Fitting a nanobody to a YwpF-like family protein

The chemical problem at this site is that charged and oily side chains lie side by side. The target, a YwpF-like family protein from Bacillaceae, presents a helical stretch where glutamates and an arginine are interspersed with tyrosine, valine and methionine, with strands and loops nearby. A binder has to cover the oily groups without stranding the charges. Every structure and every verdict on binding here comes from computation, and none from experiment.

The target sequence is MKTFKLVALQFADKHDKPQPVTLLDGLIINKEDGENHWVLEALLDKEYEVMFQRLMMNKETFKVYATISKKSNDPATLSAVVTHITTIGNRISVLMDGLLTERRTNMSEIVLADLIEKGLSGPQLLTQFRLHLQDKKTTRPSAQ

The starting nanobody is EVQLVESGGGLVQAGGSLRLSCVASGITLGDTIHAWYRQPPGNERDWVATIYDDDTDAADSVKGRFTVSRDNAKNTLYLQMNSLEPEDTATYYCWDSRSQIWGQGTLVTVSS

Structure prediction before any mutation:
């Protein structure tokens, strides 16, 4: 097994649109079983608990985009299921089993497609896409 | 342009009730996480309650007293606050996970 830092996490909502998760800390573990099985652990604030509890209770699989080791890396795409949730004060630890489906995901193409679907075009589309590219480079939390 | 605008705050006596509203524009409130936070005077912003689809959760300090709900037709998030206590005095904010946007807040003051 090999353990890596999980530095960013996004999930696809029920409309297959990527949504950010405010990740406080995280680990991702390659089981090295030849079957592309991984384990993800995410430390999150309590506002996320109701969503992950619902996913776990329903045994629902969902797509995640996991950025590994460096925030500048292209994320991997995994099909995940929540296996356990632990409450730690005002935070939760979410444990997920993942099946790796794509090692390098072109998130810029996914974001561009989403912006076009929202009806953005011309200068407004460029502005929003450039903000995505800037965020990918700097990736600092604004909540400090 | 995404905006969240809170309203419904004010002065209320302990034991009273208020309903806060958060009207969203530029986004559709839907199947993402929406939450209420509060910031007591001189303190950090604290999580209050979350809604995800039809499932809700609330902080232990307000559980049973506060209820979060959503009206999709009005694109509005609500916080029903009952049995208010002086420690509930704070500026209340709504938050949307998709946009990562906060509202400007509405002040609730609970007098003893």
């Amino acid at each position: 097994m090999k353990t890596f830092k999980l530095v960013a996490l996004q999930f696809a909502d029920k409309h297959d649109k990527p949504q950010p998760v405010t990740l406080l800390d995280g680990l991702i573990i390659n089981k090295e079983d030849g079957e592309n099985h991984w384990v993800l652990e995410a430390l999150l604030d309590k506002e996320y608990e109701v969503m992950f509890q619902r996913l776990m209770m329903n045994k629902e699989t969902f797509k995640v985009y996991a950025t590994i080791s460096k925030k500048s890396n292209d994320p991997a795409t995994l099909s995940a299921v929540v296996t356990h949730i632990t409450t730690i004060g005002n935070r939760i630890s979410v444990l997920m089993d993942g099946l790796l489906t794509e090692r390098r995901t072109n998130m810029s193409e996914i974001v561009l497609a989403d912006l076009i679907e929202k009806g953005l075009s011309g200068p407004q589309l460029l502005t929003q896409f450039r903000l995505h590219l800037q965020d990918k480079k700097t990736t600092r939390p604004s909540a400090q | 342009e995404v905006q969240l605008v809170e309203s419904g705050g004010g002065l209320v006596q302990a034991g009273g009730s208020l309903r806060l509203s958060c009207v969203a524009s530029g986004i559709t409130l839907g199947d993402t996480i929406h939450a209420w936070y509060r910031q007591p005077p001189g303190n950090e912003r604290d999580w209050v309650a979350t809604i995800y689809d039809d499932d809700t959760d609330a902080a232990d300090s307000v559980k049973g007293r506060f209820t979060v709900s959503r009206d999709n037709a009005k694109n509005t998030l609500y916080l029903q606050m009952n049995s208010l206590e002086p420690e509930d005095t704070a500026t209340y904010y709504c938050w949307d996970s998709r946009s990562q946007i906060w509202g400007q807040g509405t002040l609730v003051t609970v007098s003893s």

Residues are numbered sequentially along each chain, without an antibody numbering scheme, and edits always refer to the binder. At the outset, the binder's framework residues Y37 and W47, along with T50 and W95, gather around target E47. Binder I33 lies against target Y48 and M51, and binder Y52 against target M51 and R54. Binder D31 forms a salt bridge with target K14, while binder D53 and D55 do so with target R54. This design is our first running best.

1. The first candidate, D55Y/S97P/R98V, scores about level with the start. In CDR2, Y55 trades a salt bridge to target R54 for a hydrogen bond and side-chain packing. In CDR3, P97 only grazes the target, while V98 rests on target Q19 and P20, which the arginine hardly reached. The binder moves and picks up hydrogen bonds elsewhere. Gains and losses may cancel, and we keep the starting design.

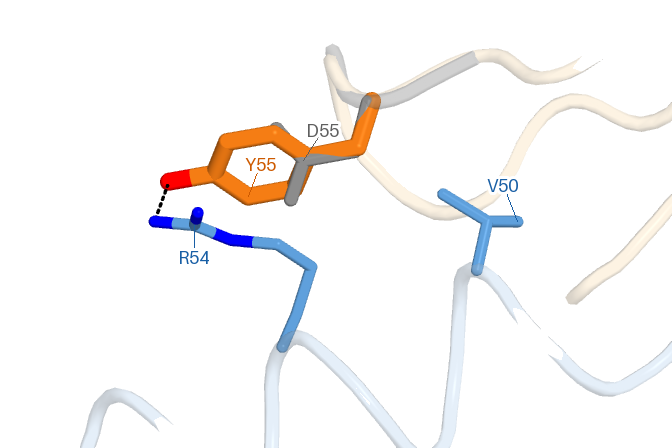
D55Y near target V50 and R54, with the old side chain in gray, the new one in orange and target residues in blue, as in all the close-ups. Each close-up shows one of several predicted models, with close polar atoms joined by dashes; the text counts only contacts that most of the models share.

2. D57M is predicted to bind more tightly than the running best. The CDR2 aspartate sat close to target E49, negative charge against negative charge. Methionine is neutral and flexible, and as the binder resettles it lies along target E49 and V50. The likely benefit is both relief of repulsion and added nonpolar contact. M57 is carried forward.

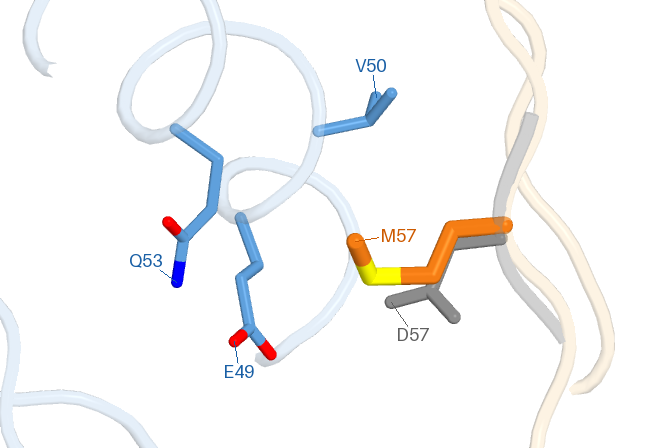
D57M with target E49, V50 and Q53.

3. Next comes I33L/R98F/S99A, which scores above the running best. In CDR1, L33 keeps the contacts with target Y48 and M51 and adds E47. In CDR3, position 98 gives up a salt bridge to target D114, and the new ring nestles among target P20, L115, K118 and H132. The backbones of binder F98 and A99 hydrogen-bond to target H132 and Q128, respectively. The binder reorients, gaining contacts around target K118 to Q124 and losing some with R54 and E47. We cannot divide the credit among the edits, and all three stay.

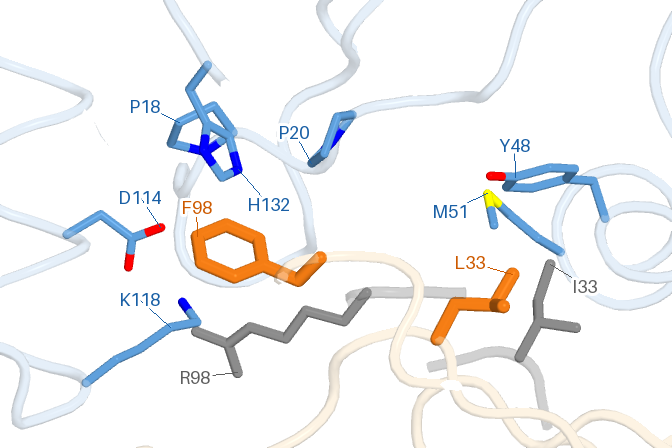
R98F and I33L with target P20, Y48, M51, D114, K118 and H132.

4. With F98I alone, the design scores far below the running best. Isoleucine reaches only target Q19, losing the ring's packing and the backbone hydrogen bond to target H132. Binder T28 also lets go of target K118. Both side chains are hydrophobic, so this suggests that the size and flat shape of the ring matter. F98 stays.

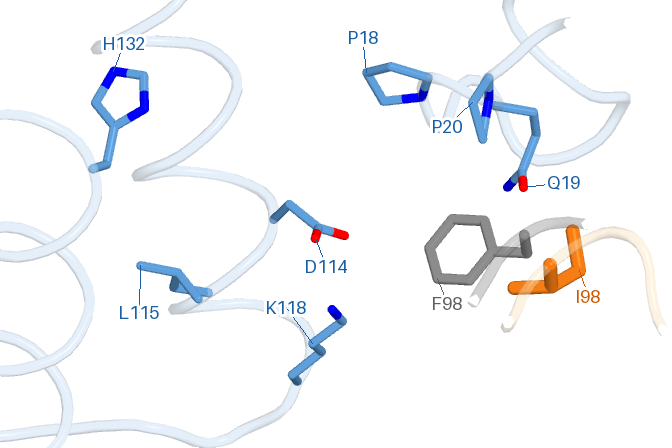
F98I with target Q19, P20, L115, K118 and H132.

5. D31T/L33R is a much poorer predicted binder. Before these CDR1 edits, D31 hydrogen-bonded to target H15 and L33 lay against target E47, Y48 and M51. The candidate cannot be placed reliably, so there are no new contacts to read. A long, charged arginine may fit badly against tyrosine and methionine, though the loss of the aspartate could also contribute. Neither edit is kept.

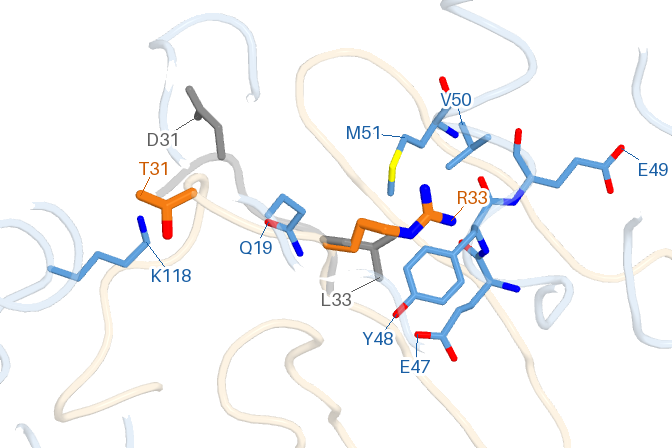
L33R and D31T, overlaid on the earlier design's pose, with target E47, Y48, M51 and K118.

6. The combination Y52F/S97Y/F98G is predicted to bind far more weakly. F52 keeps target M51 and exchanges F11 for R54, while Y97 lies against target Y48, to which the serine hydrogen-bonded. G98 offers only a backbone hydrogen bond to target K118, and the binder slides. Removing the ring at 98 is the natural suspect after candidate 4, although the other edits may share the blame. The running best stands.

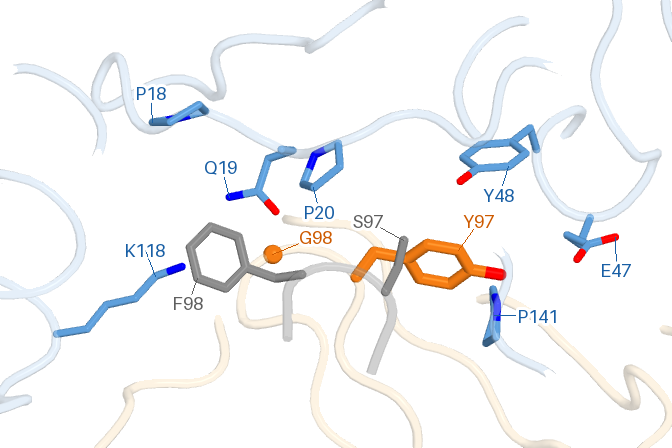
F98G and S97Y with target Q19, P20, Y48 and K118.

7. G30E/S97I gives a better predicted binder. Position 30 in CDR1 makes no lasting contact either way. I97 replaces the serine's hydrogen bond to target Y48 with packing against E47 and Y48, plausibly a good use of a branched, oily side chain beside an aromatic ring. The binder moves again, releasing contacts with target K118, L120 and Q124 and regaining packing with R54. Binder F98 now sits against target F11, Q19 and M51. The contacts point to I97 without isolating it, and both edits go forward.

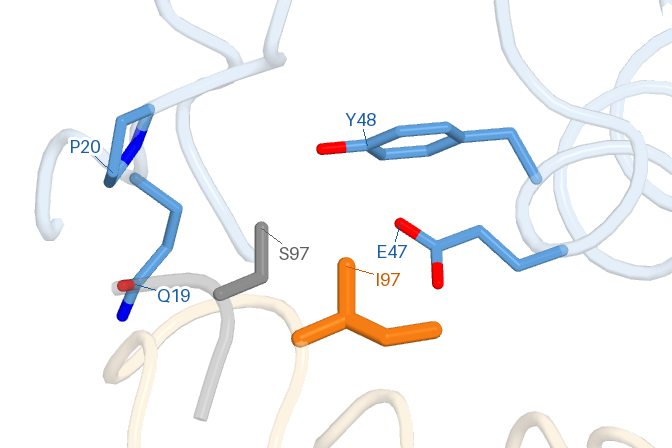
S97I with target Q19, P20, E47 and Y48.

8. Y52W/D54G/F98N falls far below the running best in score. W52 touches target M51 and R54, just as the tyrosine did. Glycine at binder position 54 forfeits a salt bridge to target R54, and the small, polar N98 merely brushes target Q19, leaving F11 and M51 without the ring. Binder I97 also loses target E47. The lost packing and salt bridge probably explain the drop, and we set the candidate aside.

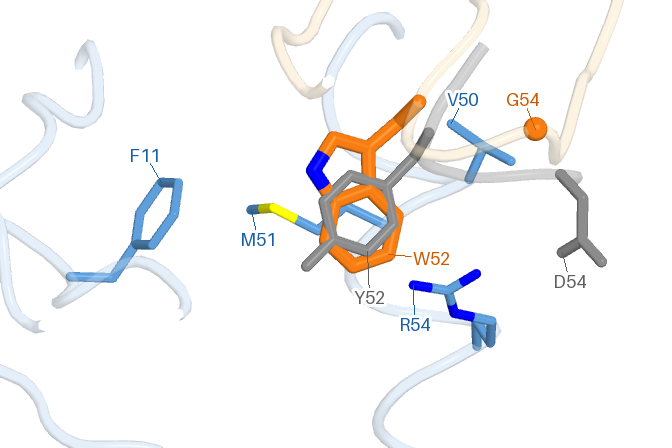
Y52W and D54G with target F11, V50, M51 and R54.

9. For H34L/Y52W/Q100K, the prediction is tighter binding. Position 34 in CDR1 has no persistent target contact before or after, and W52 again covers target M51 and R54. The clearest change, alongside a shift in placement, is in CDR3: Q100 only skimmed target T22, whereas the longer lysine hydrogen-bonds to both T22 and Y48. That may be the gain, though no edit is isolated. Tryptophan at 52 is evidently tolerated, which points to its companions as the trouble in candidate 8. All three edits are adopted.

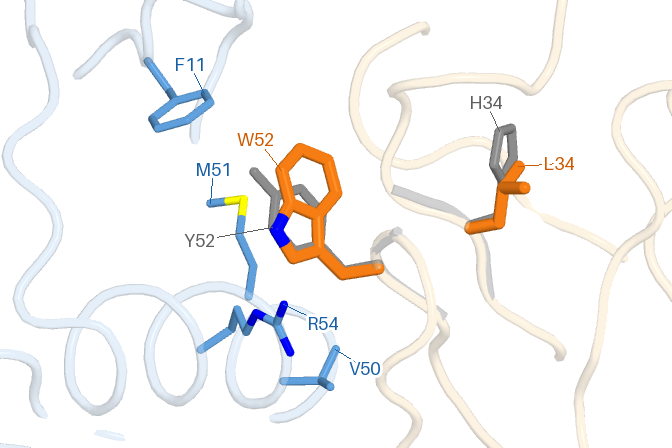
Y52W and H34L with target F11, V50, M51 and R54.

10. D53F leaves the score essentially unchanged. By now this CDR2 aspartate makes only glancing contact with target R54. Phenylalanine lies against that arginine, and binder W52 gains contact with target L55. A ring can pair well with arginine, but here the extra contact brings no clear predicted benefit, so D53 remains.

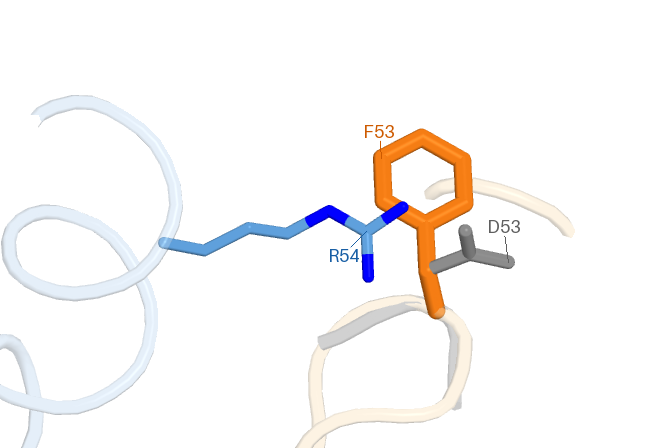
D53F beside target R54, with the old binder overlaid on the new pose.

11. Predicted binding is far weaker for I51F/M57K/F98V. Previously, binder I51 grazed target V50, M57 covered target E49 and V50, and F98 met target F11, Q19 and M51. No dependable arrangement emerges for the candidate. Lysine might seem a natural partner for target E49, but it arrives with a bulkier residue at 51 and no ring at 98, so we cannot judge it separately. We retain the running best.

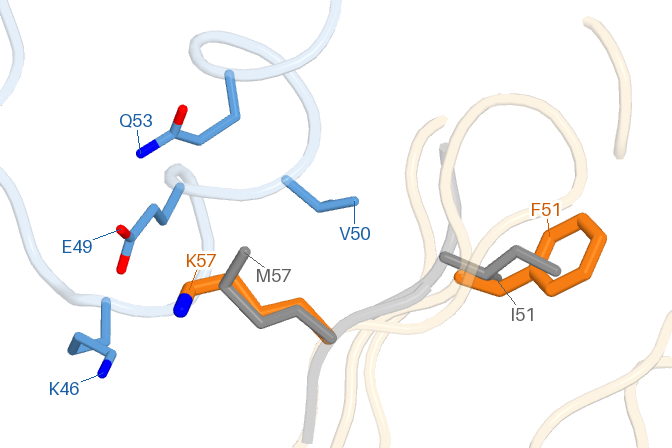
M57K and I51F, overlaid on the earlier design's pose, with target K46, E49, V50 and Q53.

12. D31N/L33Y/F98I scores well below the running best, by a large margin. N31 exchanges the salt bridge to target K14 for a hydrogen bond to H15. Y33 leaves target Y48 and M51 and only brushes F11 and D13, while I98 contacts just target P20. The binder is displaced, with W52 moving off target R54 toward Y48 and V50. Tyrosine may be too bulky for the leucine's place, and isoleucine again seems a poor substitute for the ring. These edits are dropped.

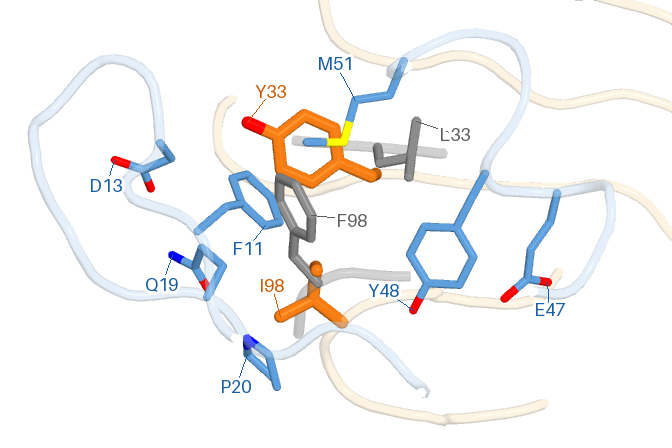
F98I and L33Y with target F11, D13, P20, Y48 and M51.

13. L33W/M57H/W95D makes a far poorer predicted binder. It alters the leucine against target Y48 and M51, the methionine over target E49 and V50, and the CDR3 tryptophan that hydrogen-bonds to target E47. The resulting complex is too uncertain to read. Aspartate at 95 cannot donate that hydrogen bond and would probably repel the glutamate, while tryptophan may crowd position 33. None of this is carried forward.

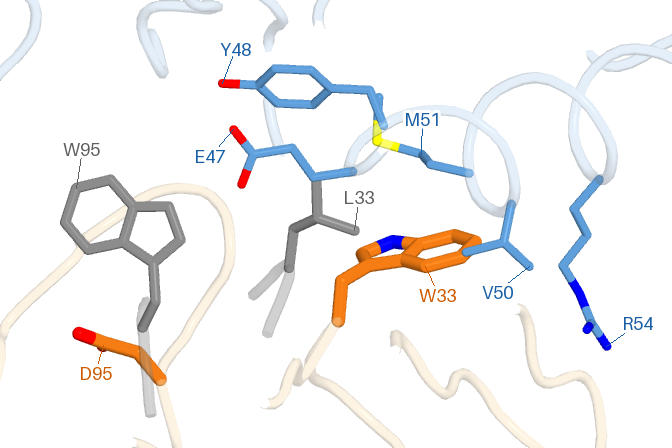
L33W and W95D with target E47, Y48, V50, M51 and R54.

14. T32S/A58Y/K100R scores about the same as the running best. Positions 32 in CDR1 and 58 in CDR2 stay largely clear of the target. R100 keeps the hydrogen bond to target T22 and loses the one to Y48, while adding packing on P20 and a salt bridge to D135. This looks like an even exchange between two long, positive side chains, and the running best is unchanged.

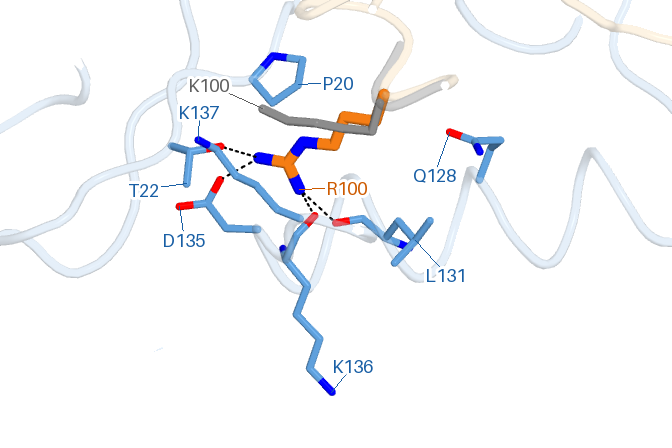
K100R with target P20, T22 and D135, with the old binder overlaid on the new pose.

15. With L33S/T56D/F98L, binding is predicted to be much weaker. Binder L33 and F98 both touched target M51, along with its aromatic neighbours Y48 and F11, respectively, while binder T56 in CDR2 skimmed target V50. The candidate finds no convincing placement. Shrinking both 33 and 98 plausibly uncovers this oily patch, and the new negative charge at 56 may add to the cost. We keep none of the edits.

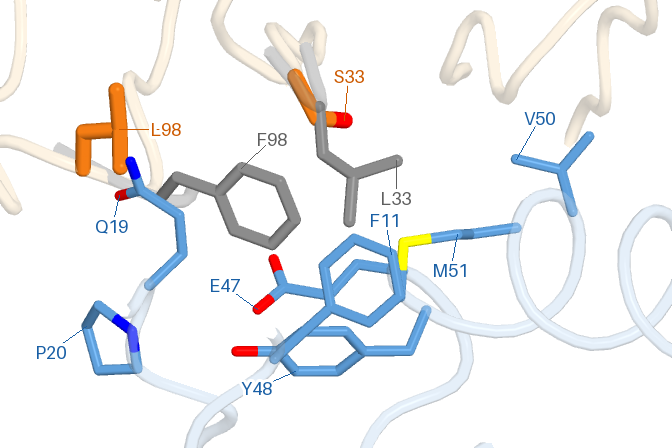
F98L and L33S, overlaid on the earlier design's pose, with target F11, Q19, Y48 and M51.

16. D53T is neither a better nor a poorer predicted binder to any clear degree. Threonine forms a hydrogen bond with target R54, which the aspartate scarcely touched. Since acidic, aromatic and small polar residues all score alike here, binder position 53 appears to contribute little in this arrangement. The aspartate stays.

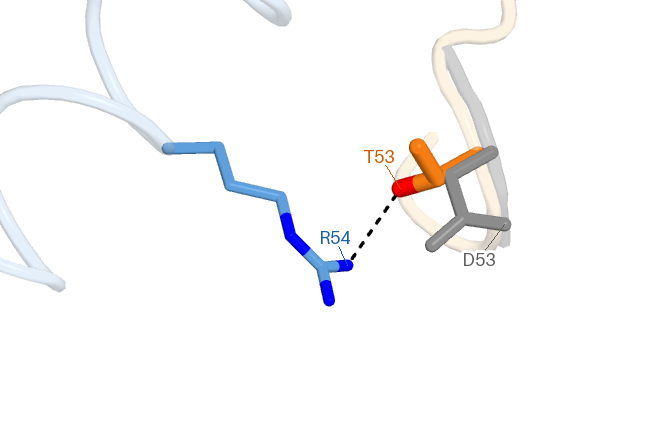
D53T beside target R54, with the old binder overlaid on the new pose.

17. The pair T50D/I97N scores far below the running best. Binder T50 in CDR2 lay against target E47 and V50 and hydrogen-bonded to the E47 backbone. The aspartate keeps V50 but turns to a salt bridge with target R54, while N97 leaves target E47 and Y48 for M51. As the binder slips, its Y37 loses target E47, its W47 loses K46 and its L33 loses Y48. The new salt bridge apparently cannot pay for this disruption, and both edits are discarded.

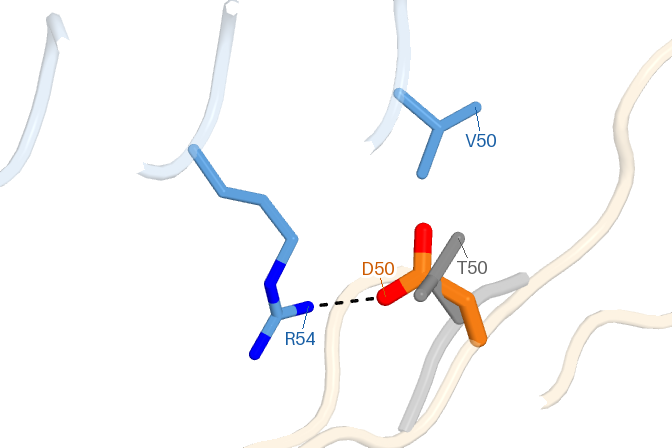
T50D with target V50 and R54, with the old binder overlaid on the new pose.

18. D31G/F98W/K100R roughly ties the running best in score. G31 gives up the salt bridge to target K14. W98 preserves the contacts with target F11, Q19 and M51 and adds P20, while R100 keeps target T22 and trades Y48 for P20. This suggests that another aromatic ring can serve at 98 and that the K14 salt bridge is dispensable, though gains could be masking losses. The running best holds.

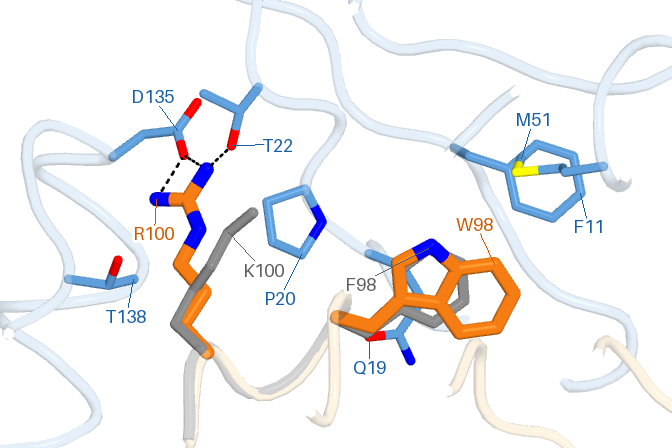
K100R and F98W with target F11, Q19, P20, T22 and M51, with the old binder overlaid on the new pose.

The best design overall is candidate 9, which carries G30E/I33L/H34L/Y52W/D57M/S97I/R98F/S99A/Q100K. It scores far above the start, and its interface is predicted with confidence.

Its sequence is EVQLVESGGGLVQAGGSLRLSCVASGITLEDTLLAWYRQPPGNERDWVATIWDDDTMAADSVKGRFTVSRDNAKNTLYLQMNSLEPEDTATYYCWDIFAKIWGQGTLVTVSS

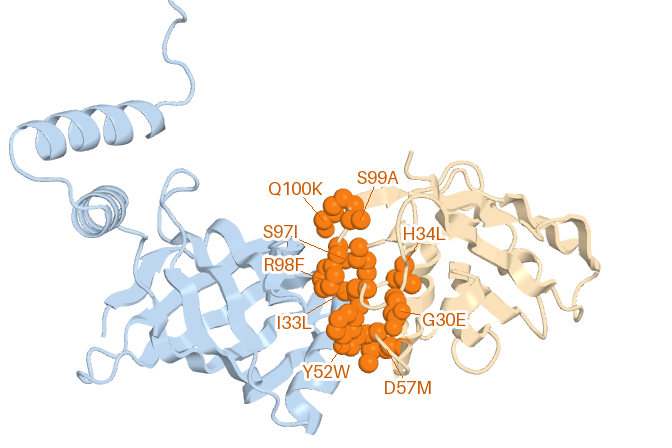
The final complex, with the target in pale blue, the binder in pale orange and the side chains that differ from the start as orange spheres.

So what does this target want? The predictions favor nonpolar cover for its F11, Y48, V50 and M51. On the binder, that means an aromatic ring at 98, a medium aliphatic side chain at 33, isoleucine at 97, an aromatic at 52 and a neutral methionine at 57. The evidence is most direct for 57 and 98, where single edits change the outcome. Around that cover, the favored designs keep binder Y37, T50 and W95 as hydrogen-bond partners for target E47, with binder W47 alongside. They also have a long, positive side chain at 100 reaching target T22, and binder D55 paired with target R54. Binder position 53 appears permissive.

The predictions argue against an acid at 57 beside target E49, and against giving up the ring at 98 once the interface has formed around it. More tentatively, since these edits came in groups, they disfavor acids at 50 or 95 near target E47 and bulky, charged or small polar residues at 33. An added salt bridge or hydrogen bond is not enough to raise predicted affinity here, and the best-scoring designs keep the oily patch covered while supplying E47 with partners.